# Refining a minibinder against Cmr5, step by step

The target is the CRISPR type III-B/RAMP module-associated protein Cmr5 from a Thorarchaeota archaeon: MNDTGLAQIGDTLVNLCYSVAKSLTIGKMVGEKVRDSVLAKAIRSNPIYGQIGRRTDAGAAGDAYEAIMAYLWLTGQTTIEEIITILRGNLVIDDRTSRKREAEAAALAFQKLLETMASRLPKESQ

The starting design is an 86-residue minibinder: MISKERADRLADDAIAYNARIKELGEDSPEGKRLYNELALRVIELAIPEPGFKELFREYAERRRDSDDPDQRAAGELYLAHLEANQ

Here is the predicted structure of the unmutated complex.
Amino acid sequence: MNDTGLAQIGDTLVNLCYSVAKSLTIGKMVGEKVRDSVLAKAIRSNPIYGQIGRRTDAGAAGDAYEAIMAYLWLTGQTTIEEIITILRGNLVIDDRTSRKREAEAAALAFQKLLETMASRLPKESQ
Amino acid sequence: MISKERADRLADDAIAYNARIKELGEDSPEGKRLYNELALRVIELAIPEPGFKELFREYAERRRDSDDPDQRAAGELYLAHLEANQ
Repeated sequence: MNDTGLAQIGDTLVNLCYSVAKSLTIGKMVGEKVRDSVLAKAIRSNPIYGQIGRRTDAGAAGDAYEAIMAYLWLTGQTTIEEIITILRGNLVIDDRTSRKREAEAAALAFQKLLETMASRLPKESQ
Repeated sequence: MISKERADRLADDAIAYNARIKELGEDSPEGKRLYNELALRVIELAIPEPGFKELFREYAERRRDSDDPDQRAAGELYLAHLEANQ
């Protein structure tokens, strides 16, 4: 399975987990796609981004985030329940939060998710 | 644990579904239907995970209880899917 397939699965995975986490956090049903800029911000703030090569646009960085999450899920190193739980625990919003403030809060929650997950990726021997 | 065969099939499906969704438009009725089908494929693989069915049932129930009729219909569909998959 190549990086393209991983990013495509990851897109669905991330959107599902975020929709569930947000819906449970604010007590209202939402079905949302996570913006590429949110994921790009989250991964660019993590040291792992330098290890996987830098991206010049938000789409490429967001794809990298999605591929990482798909890899960890498919190889049994995380679960959808764990991802949702971490997002719920770090998503500081309520039903009155503006869209701009929500995007900032979402980026932080995905940053925290990646901080938890990054150590589970294979590392080169040094 | 997801087998390699199931993961490879999901990857192929994700590529094909997303290409078709992009062609049709993400906001089109047909694009949304394909997205939901792909999402259900992910959900189906997650059902064996400890705790997932309870969590997803809570989500589906909130969707069923929404004051938006489309979200109510979707929540009923998701709950029916959970019962069909035990």

The site is largely helical, spanning the target's Gly5 to Leu24 and a patch around Trp73, Leu74 and Ile80, with a loop from Gly27 to Lys33 alongside. All structures and binding effects here are computed estimates, not measurements.

Each step modifies the baseline, the best design so far. Substitutions are always in the binder, and three-letter names denote target residues unless marked as the binder's.

## 1. Positions 38 and 49

Leucine 38 to methionine is paired with glutamate 49 to lysine. The leucine, in helix 2, touches Thr12. The glutamate, in a loop, hydrogen-bonds to Trp73 and the Ile80 backbone and rests against Thr79.

The pair yields a much looser predicted binder, with no reliable placement on the target. Lysine cannot accept those hydrogen bonds, which may be the cause.

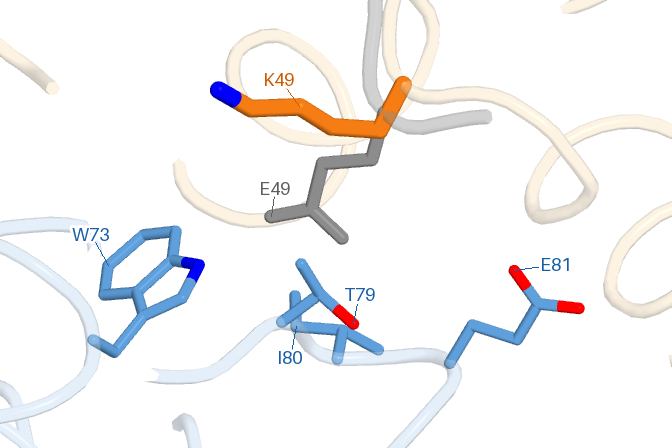
Glutamate 49 to lysine near Trp73, Thr79 and Ile80, with the old side chain gray, the new one orange and target residues blue. The close-ups each come from a single predicted structure, whose polar contacts are dashed; the description keeps to bonds found in a majority of the models.

## 2. Positions 42, 59 and 62

This step changes valine 42 to lysine, tyrosine 59 to leucine and arginine 62 to threonine. The valine meets Thr12 and Trp73. In helix 3, the tyrosine covers Ser19, Val20, Ser23 and Met29, and the arginine hydrogen-bonds to the Ser23 backbone.

The resulting binder is predicted to be far looser, and its position is uncertain. Burying a charge beside Trp73 and shrinking the tyrosine could both be costly.

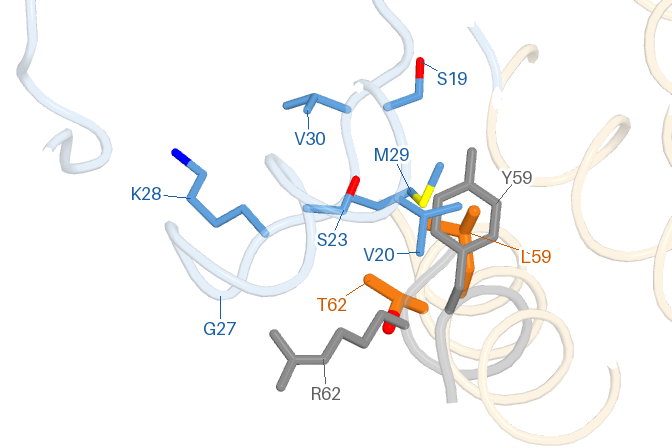
Tyrosine 59 to leucine and arginine 62 to threonine, near Ser19, Ser23 and Met29.

## 3. Positions 35, 55 and 71

The substitutions are tyrosine 35 to phenylalanine, leucine 55 to valine and glutamine 71 to phenylalanine. The tyrosine touches Lys33; the leucine, Leu24, Glu81 and Ile84; and the glutamine, in helix 4, Met29.

This variant's modelled grip tightens, and it becomes the baseline. The binder's Phe35 now meets Thr12 and Asn15, its Val55 lets go of Leu24, and its Phe71 spreads over Met29, Val30 and Gly31. A ring plausibly suits that nonpolar stretch, though the three effects cannot be separated.

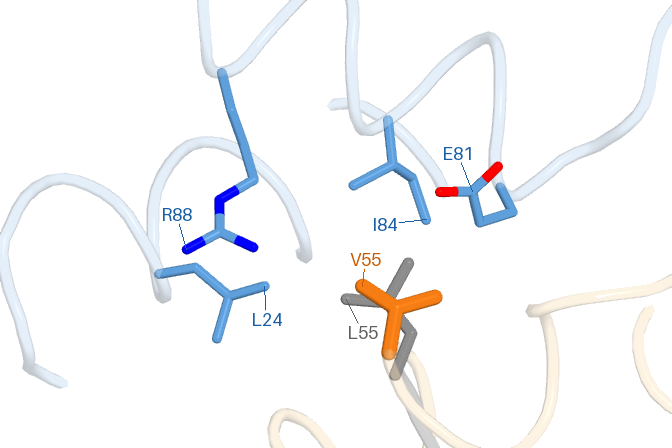
Leucine 55 to valine, near Leu24, Glu81 and Ile84.

## 4. Positions 10, 58 and 71

Next come leucine 10 to glutamate, glutamate 58 to leucine and phenylalanine 71 to methionine. The leucine, in helix 1, sits against Ile9 and Trp73, the glutamate against Leu24, and the phenylalanine against Met29 through Gly31.

These are expected to weaken binding greatly. The binder's Glu10 only grazes Ile9, its Leu58 moves to Met29, and its Met71 finds no stable partner. Charge in a hydrophobic patch and loss of the ring are both suspects.

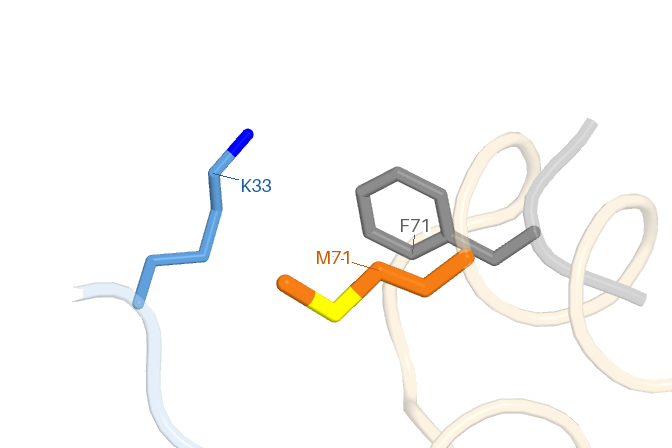
Phenylalanine 71 to methionine near Lys33, with the old binder superimposed on the new pose.

## 5. Positions 42 and 62

Valine 42 to isoleucine accompanies arginine 62 to isoleucine. The valine touches Thr12 and Trp73, while the arginine bonds to the Ser23 backbone and touches Leu24.

The thing to know about this pair is that it strengthens the predicted interaction, so both are carried forward. The binder's Ile42 additionally reaches Leu13, and its Ile62 nestles among Ser23, Leu24 and Gly27 through Met29. Its Tyr59 also gains a hydrogen bond to Ser19. Broader nonpolar packing probably outweighs the arginine's lost bond.

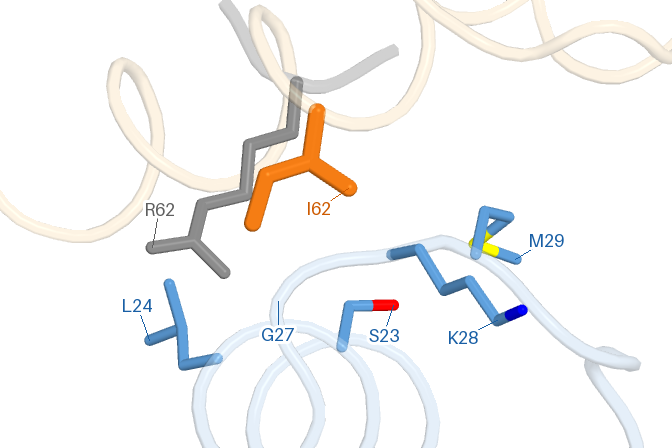
Arginine 62 to isoleucine, near Ser23, Leu24 and Met29.

## 6. Positions 14 and 52

Alanine 14 to methionine is combined with phenylalanine 52 to tyrosine. The alanine faces Gln8 and Ile9, and the phenylalanine lies on Ile80.

Together they yield a much looser binder in the model. The methionine adds Thr12, but the binder's Leu38 loses it, and the tyrosine leaves Ile80 and merely brushes Glu81. Either larger side chain may crowd a close fit.

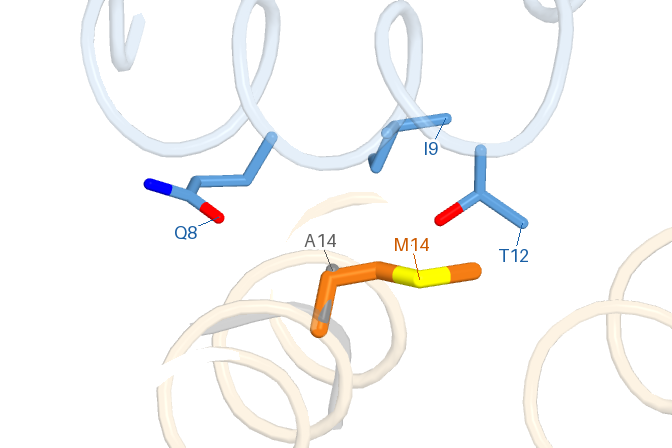
Alanine 14 to methionine, near Gln8, Ile9 and Thr12.

## 7. Positions 49, 62 and 63

Here the substitutions are glutamate 49 to leucine, isoleucine 62 to tyrosine and arginine 63 to lysine. The glutamate bonds to Trp73 and Ile80, the isoleucine sits between Ser23 and Met29, and the arginine touches Met29 and forms a salt bridge with Glu32.

The resulting binder is predicted to be far looser than the baseline. The tyrosine keeps its predecessor's partners, but the leucine disengages and the lysine drops the salt bridge. The missing polar links are the likeliest explanation.

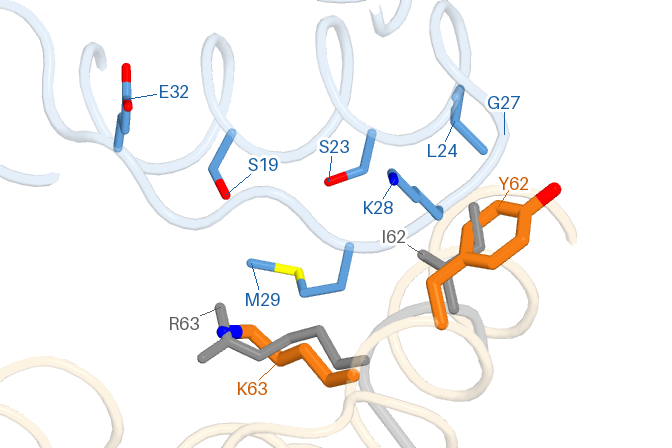
Isoleucine 62 to tyrosine and arginine 63 to lysine, near Leu24, Met29 and Glu32.

## 8. Positions 18 and 49

This step takes asparagine 18 to glutamine and glutamate 49 to glutamine. The asparagine hydrogen-bonds to Gln8 and its backbone, and the glutamate to Trp73 and Ile80.

The variant's computed grip loosens. The binder's Gln18 redirects its bonds to Asp11 and Thr12, while its Gln49 retains the glutamate's contacts. Contacts alone do not explain the decline, though a neutral amide may accept hydrogen bonds less strongly than a carboxylate.

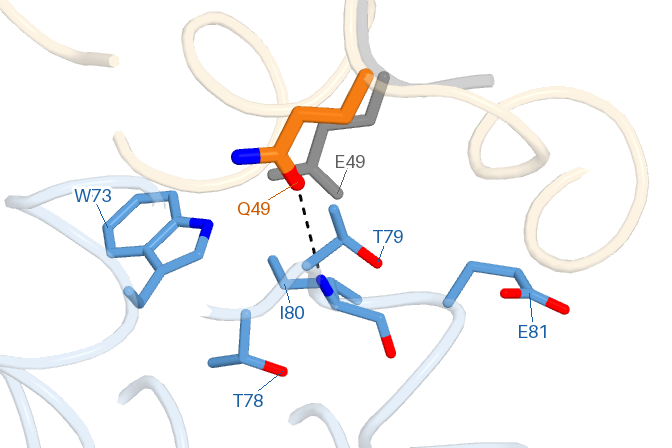
Glutamate 49 to glutamine, near Trp73, Thr79 and Ile80.

## 9. Positions 49 and 59

Glutamate 49 to tyrosine joins tyrosine 59 to serine. The glutamate holds Trp73, Thr79 and Ile80, while the existing tyrosine bonds to Ser19 and covers Val20, Ser23 and Met29.

The pair is expected to weaken binding. The new tyrosine makes no lasting contact. The serine bonds to Ser23 and touches Val20 and Leu24 but gives up Ser19 and Met29, apparently too little to offset the losses.

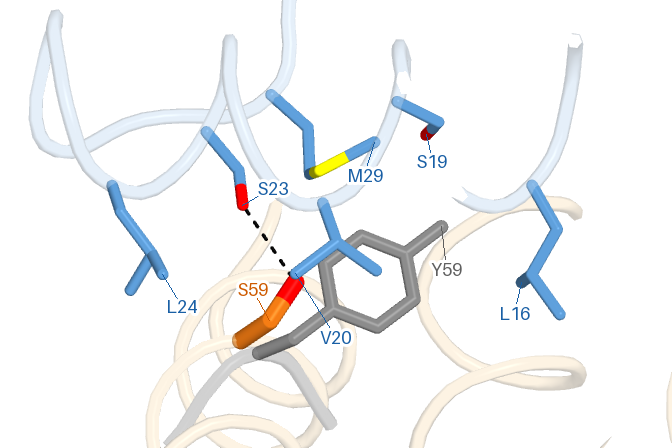
Tyrosine 59 to serine, near Ser19, Val20, Ser23 and Met29.

## 10. Positions 7 and 46

The substitutions are alanine 7 to glycine and alanine 46 to methionine. These alanines touch Leu74 and Ile80, respectively.

They sharply weaken the predicted interaction. The methionine reaches Leu16, Trp73 and Ile80, but the glycine loses Leu74, and helix 1 sheds further contacts with Met1 and Trp73. Glycine may destabilize that helix, or the methionine may wedge it out of place.

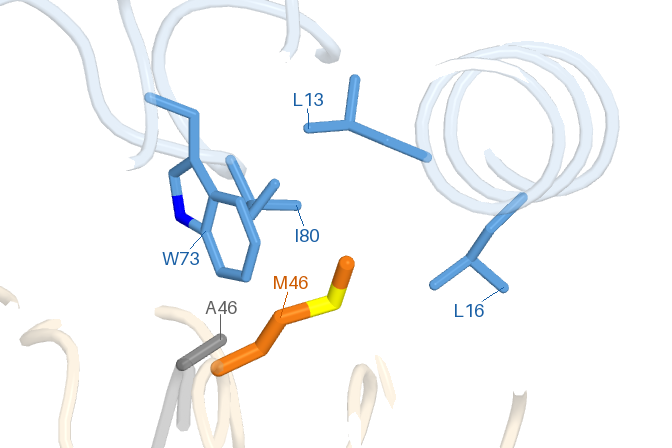
Alanine 46 to methionine, near Leu16, Trp73 and Ile80.

## 11. Positions 35 and 42

Phenylalanine 35 to isoleucine is tested with isoleucine 42 to leucine. The ring touches Thr12 and Lys33, and the existing isoleucine touches Thr12, Leu13 and Trp73.

This yields a binder predicted to be about equivalent to the baseline, which stays in place. The leucine keeps the same partners, while position 35 drifts out of contact, suggesting that its ring is dispensable.

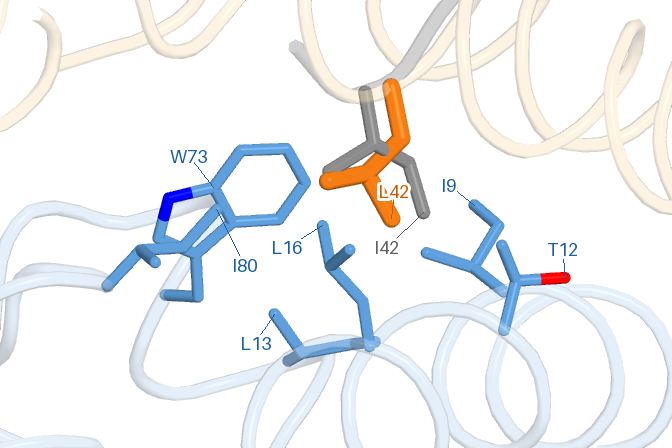
Isoleucine 42 to leucine, near Thr12, Leu13 and Trp73.

## 12. Positions 10, 35 and 49

This step changes leucine 10 to valine, phenylalanine 35 to glutamine and glutamate 49 to phenylalanine. The leucine meets Ile9 and Trp73, the ring meets Thr12 and Lys33, and the glutamate bonds to Trp73 and Ile80.

The resulting binder is predicted to be much looser and has no dependable docking position. Disturbing two partners of Trp73 at once is a plausible cause.

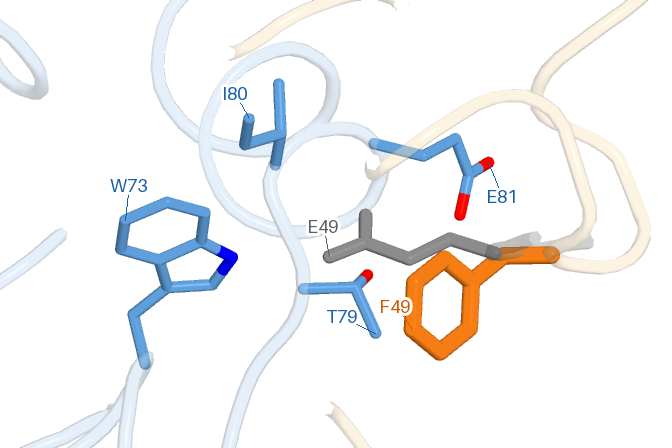
Glutamate 49 to phenylalanine, near Trp73, Thr79 and Ile80.

## 13. Positions 39 and 43

Alanine 39 to valine comes with isoleucine 43 to valine, both in helix 2. The alanine only skims Thr12 and Leu16, while the isoleucine rests on Leu16.

The modelled grip tightens, making this variant the baseline. The binder's Val39 takes over the Leu16 contact as its Val43 withdraws. Shifting bulk by one helical turn may fit Leu16 better, although the contacts show no obvious net gain.

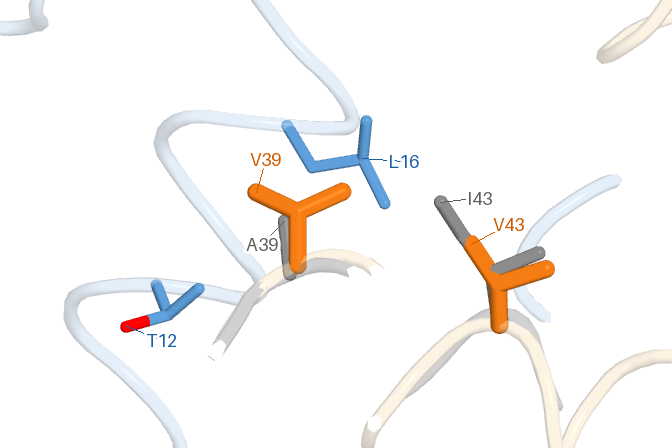
Alanine 39 to valine and isoleucine 43 to valine, near Thr12 and Leu16.

## 14. Positions 18, 42 and 62

The substitutions are asparagine 18 to tyrosine, isoleucine 42 to leucine and isoleucine 62 to glutamate. Position 18 bonds to Gln8, position 42 touches Thr12, Leu13 and Trp73, and position 62 touches Ser23, Leu24, Lys28 and Met29.

These are expected to weaken binding severely. The tyrosine bonds to Asp11 and Thr12 and the leucine keeps its partners, but the glutamate retains only a faint touch on Met29. A carboxylate probably suits this largely nonpolar spot poorly.

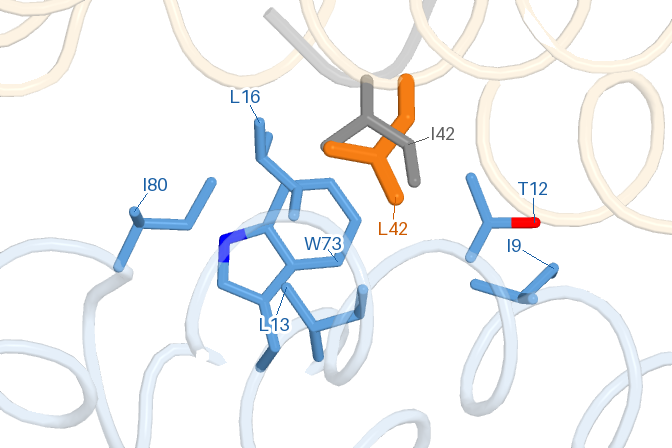
Isoleucine 42 to leucine, amid Thr12, Leu13 and Trp73.

## 15. Positions 14 and 18

Alanine 14 to threonine is paired with asparagine 18 to leucine. The alanine touches Gln8 and Ile9, and the asparagine hydrogen-bonds to Gln8.

The pair leaves the predicted interaction essentially alone and is not adopted. The threonine keeps both partners, and the leucine leans on Gln8 without bonding, so that hydrogen bond appears nonessential.

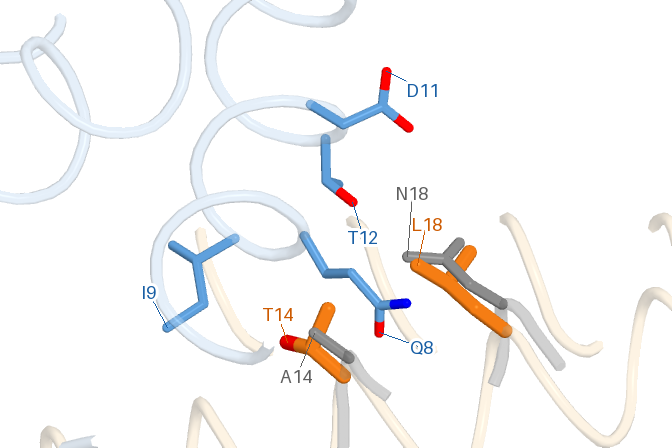
Alanine 14 to threonine and asparagine 18 to leucine, near Gln8 and Ile9.

## 16. Positions 42, 45 and 59

This step combines isoleucine 42 to leucine, leucine 45 to methionine and tyrosine 59 to phenylalanine. Positions 42 and 45 both meet Trp73, while the tyrosine bonds to Ser19 and covers Val20, Ser23 and Met29.

The combination yields a looser predicted binder. Positions 42 and 45 keep their contacts, but the phenylalanine loses Met29 and the Ser19 bond, and the binder's Glu26 parts from Lys33. The missing hydroxyl is a reasonable suspect.

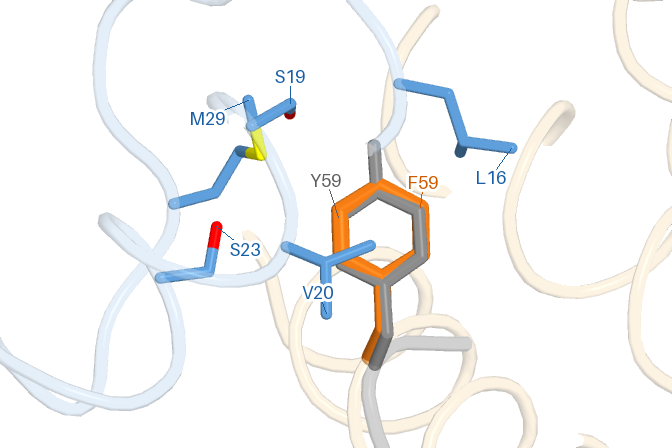
Tyrosine 59 to phenylalanine, near Ser19, Val20, Ser23 and Met29.

## The resulting design

The best design comes from step 13 and also carries the substitutions of steps 3 and 5: MISKERADRLADDAIAYNARIKELGEDSPEGKRLFNELVLRIVELAIPEPGFKEVFREYAEIRRDSDDPDFRAAGELYLAHLEANQ

It is predicted to bind far better than the start, with a confidently modelled interface.

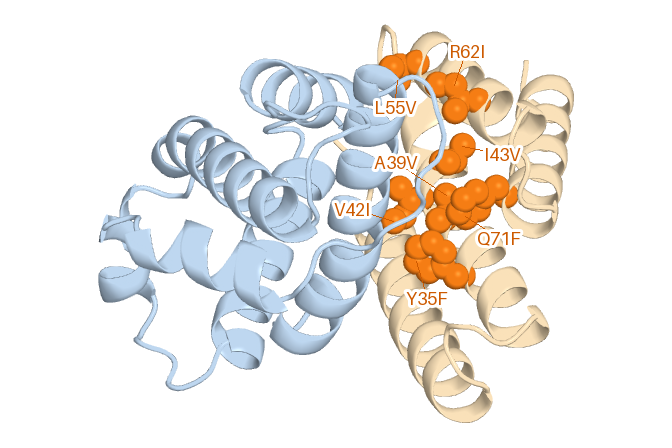
The final complex, with the target pale blue, the binder pale orange and side chains that differ from the start as orange spheres.

## What this target wants

Since substitutions always come in groups, preferences at single positions are inferences. The predictions favor aliphatic packing on Ile9, Leu13, Leu16 and Trp73, supplied by the binder's Leu10, Val39, Ile42 and Leu45, with its Phe52 on Ile80. Around Met29, they favor the binder's Ile62 and Phe71.

Two polar side chains look worth preserving: the binder's Glu49, bonded to Trp73 and the Ile80 backbone, and its Tyr59, bonded to Ser19. Every variant replacing either is predicted to bind worse. Binder positions 18 and 35 appear more forgiving.

The predictions argue against lysine at binder position 42, glutamate at 10 or 62, glycine at 7 and long side chains in place of the alanines at 14 and 46. They favor modest hydrophobic adjustments that keep the neighboring contacts intact.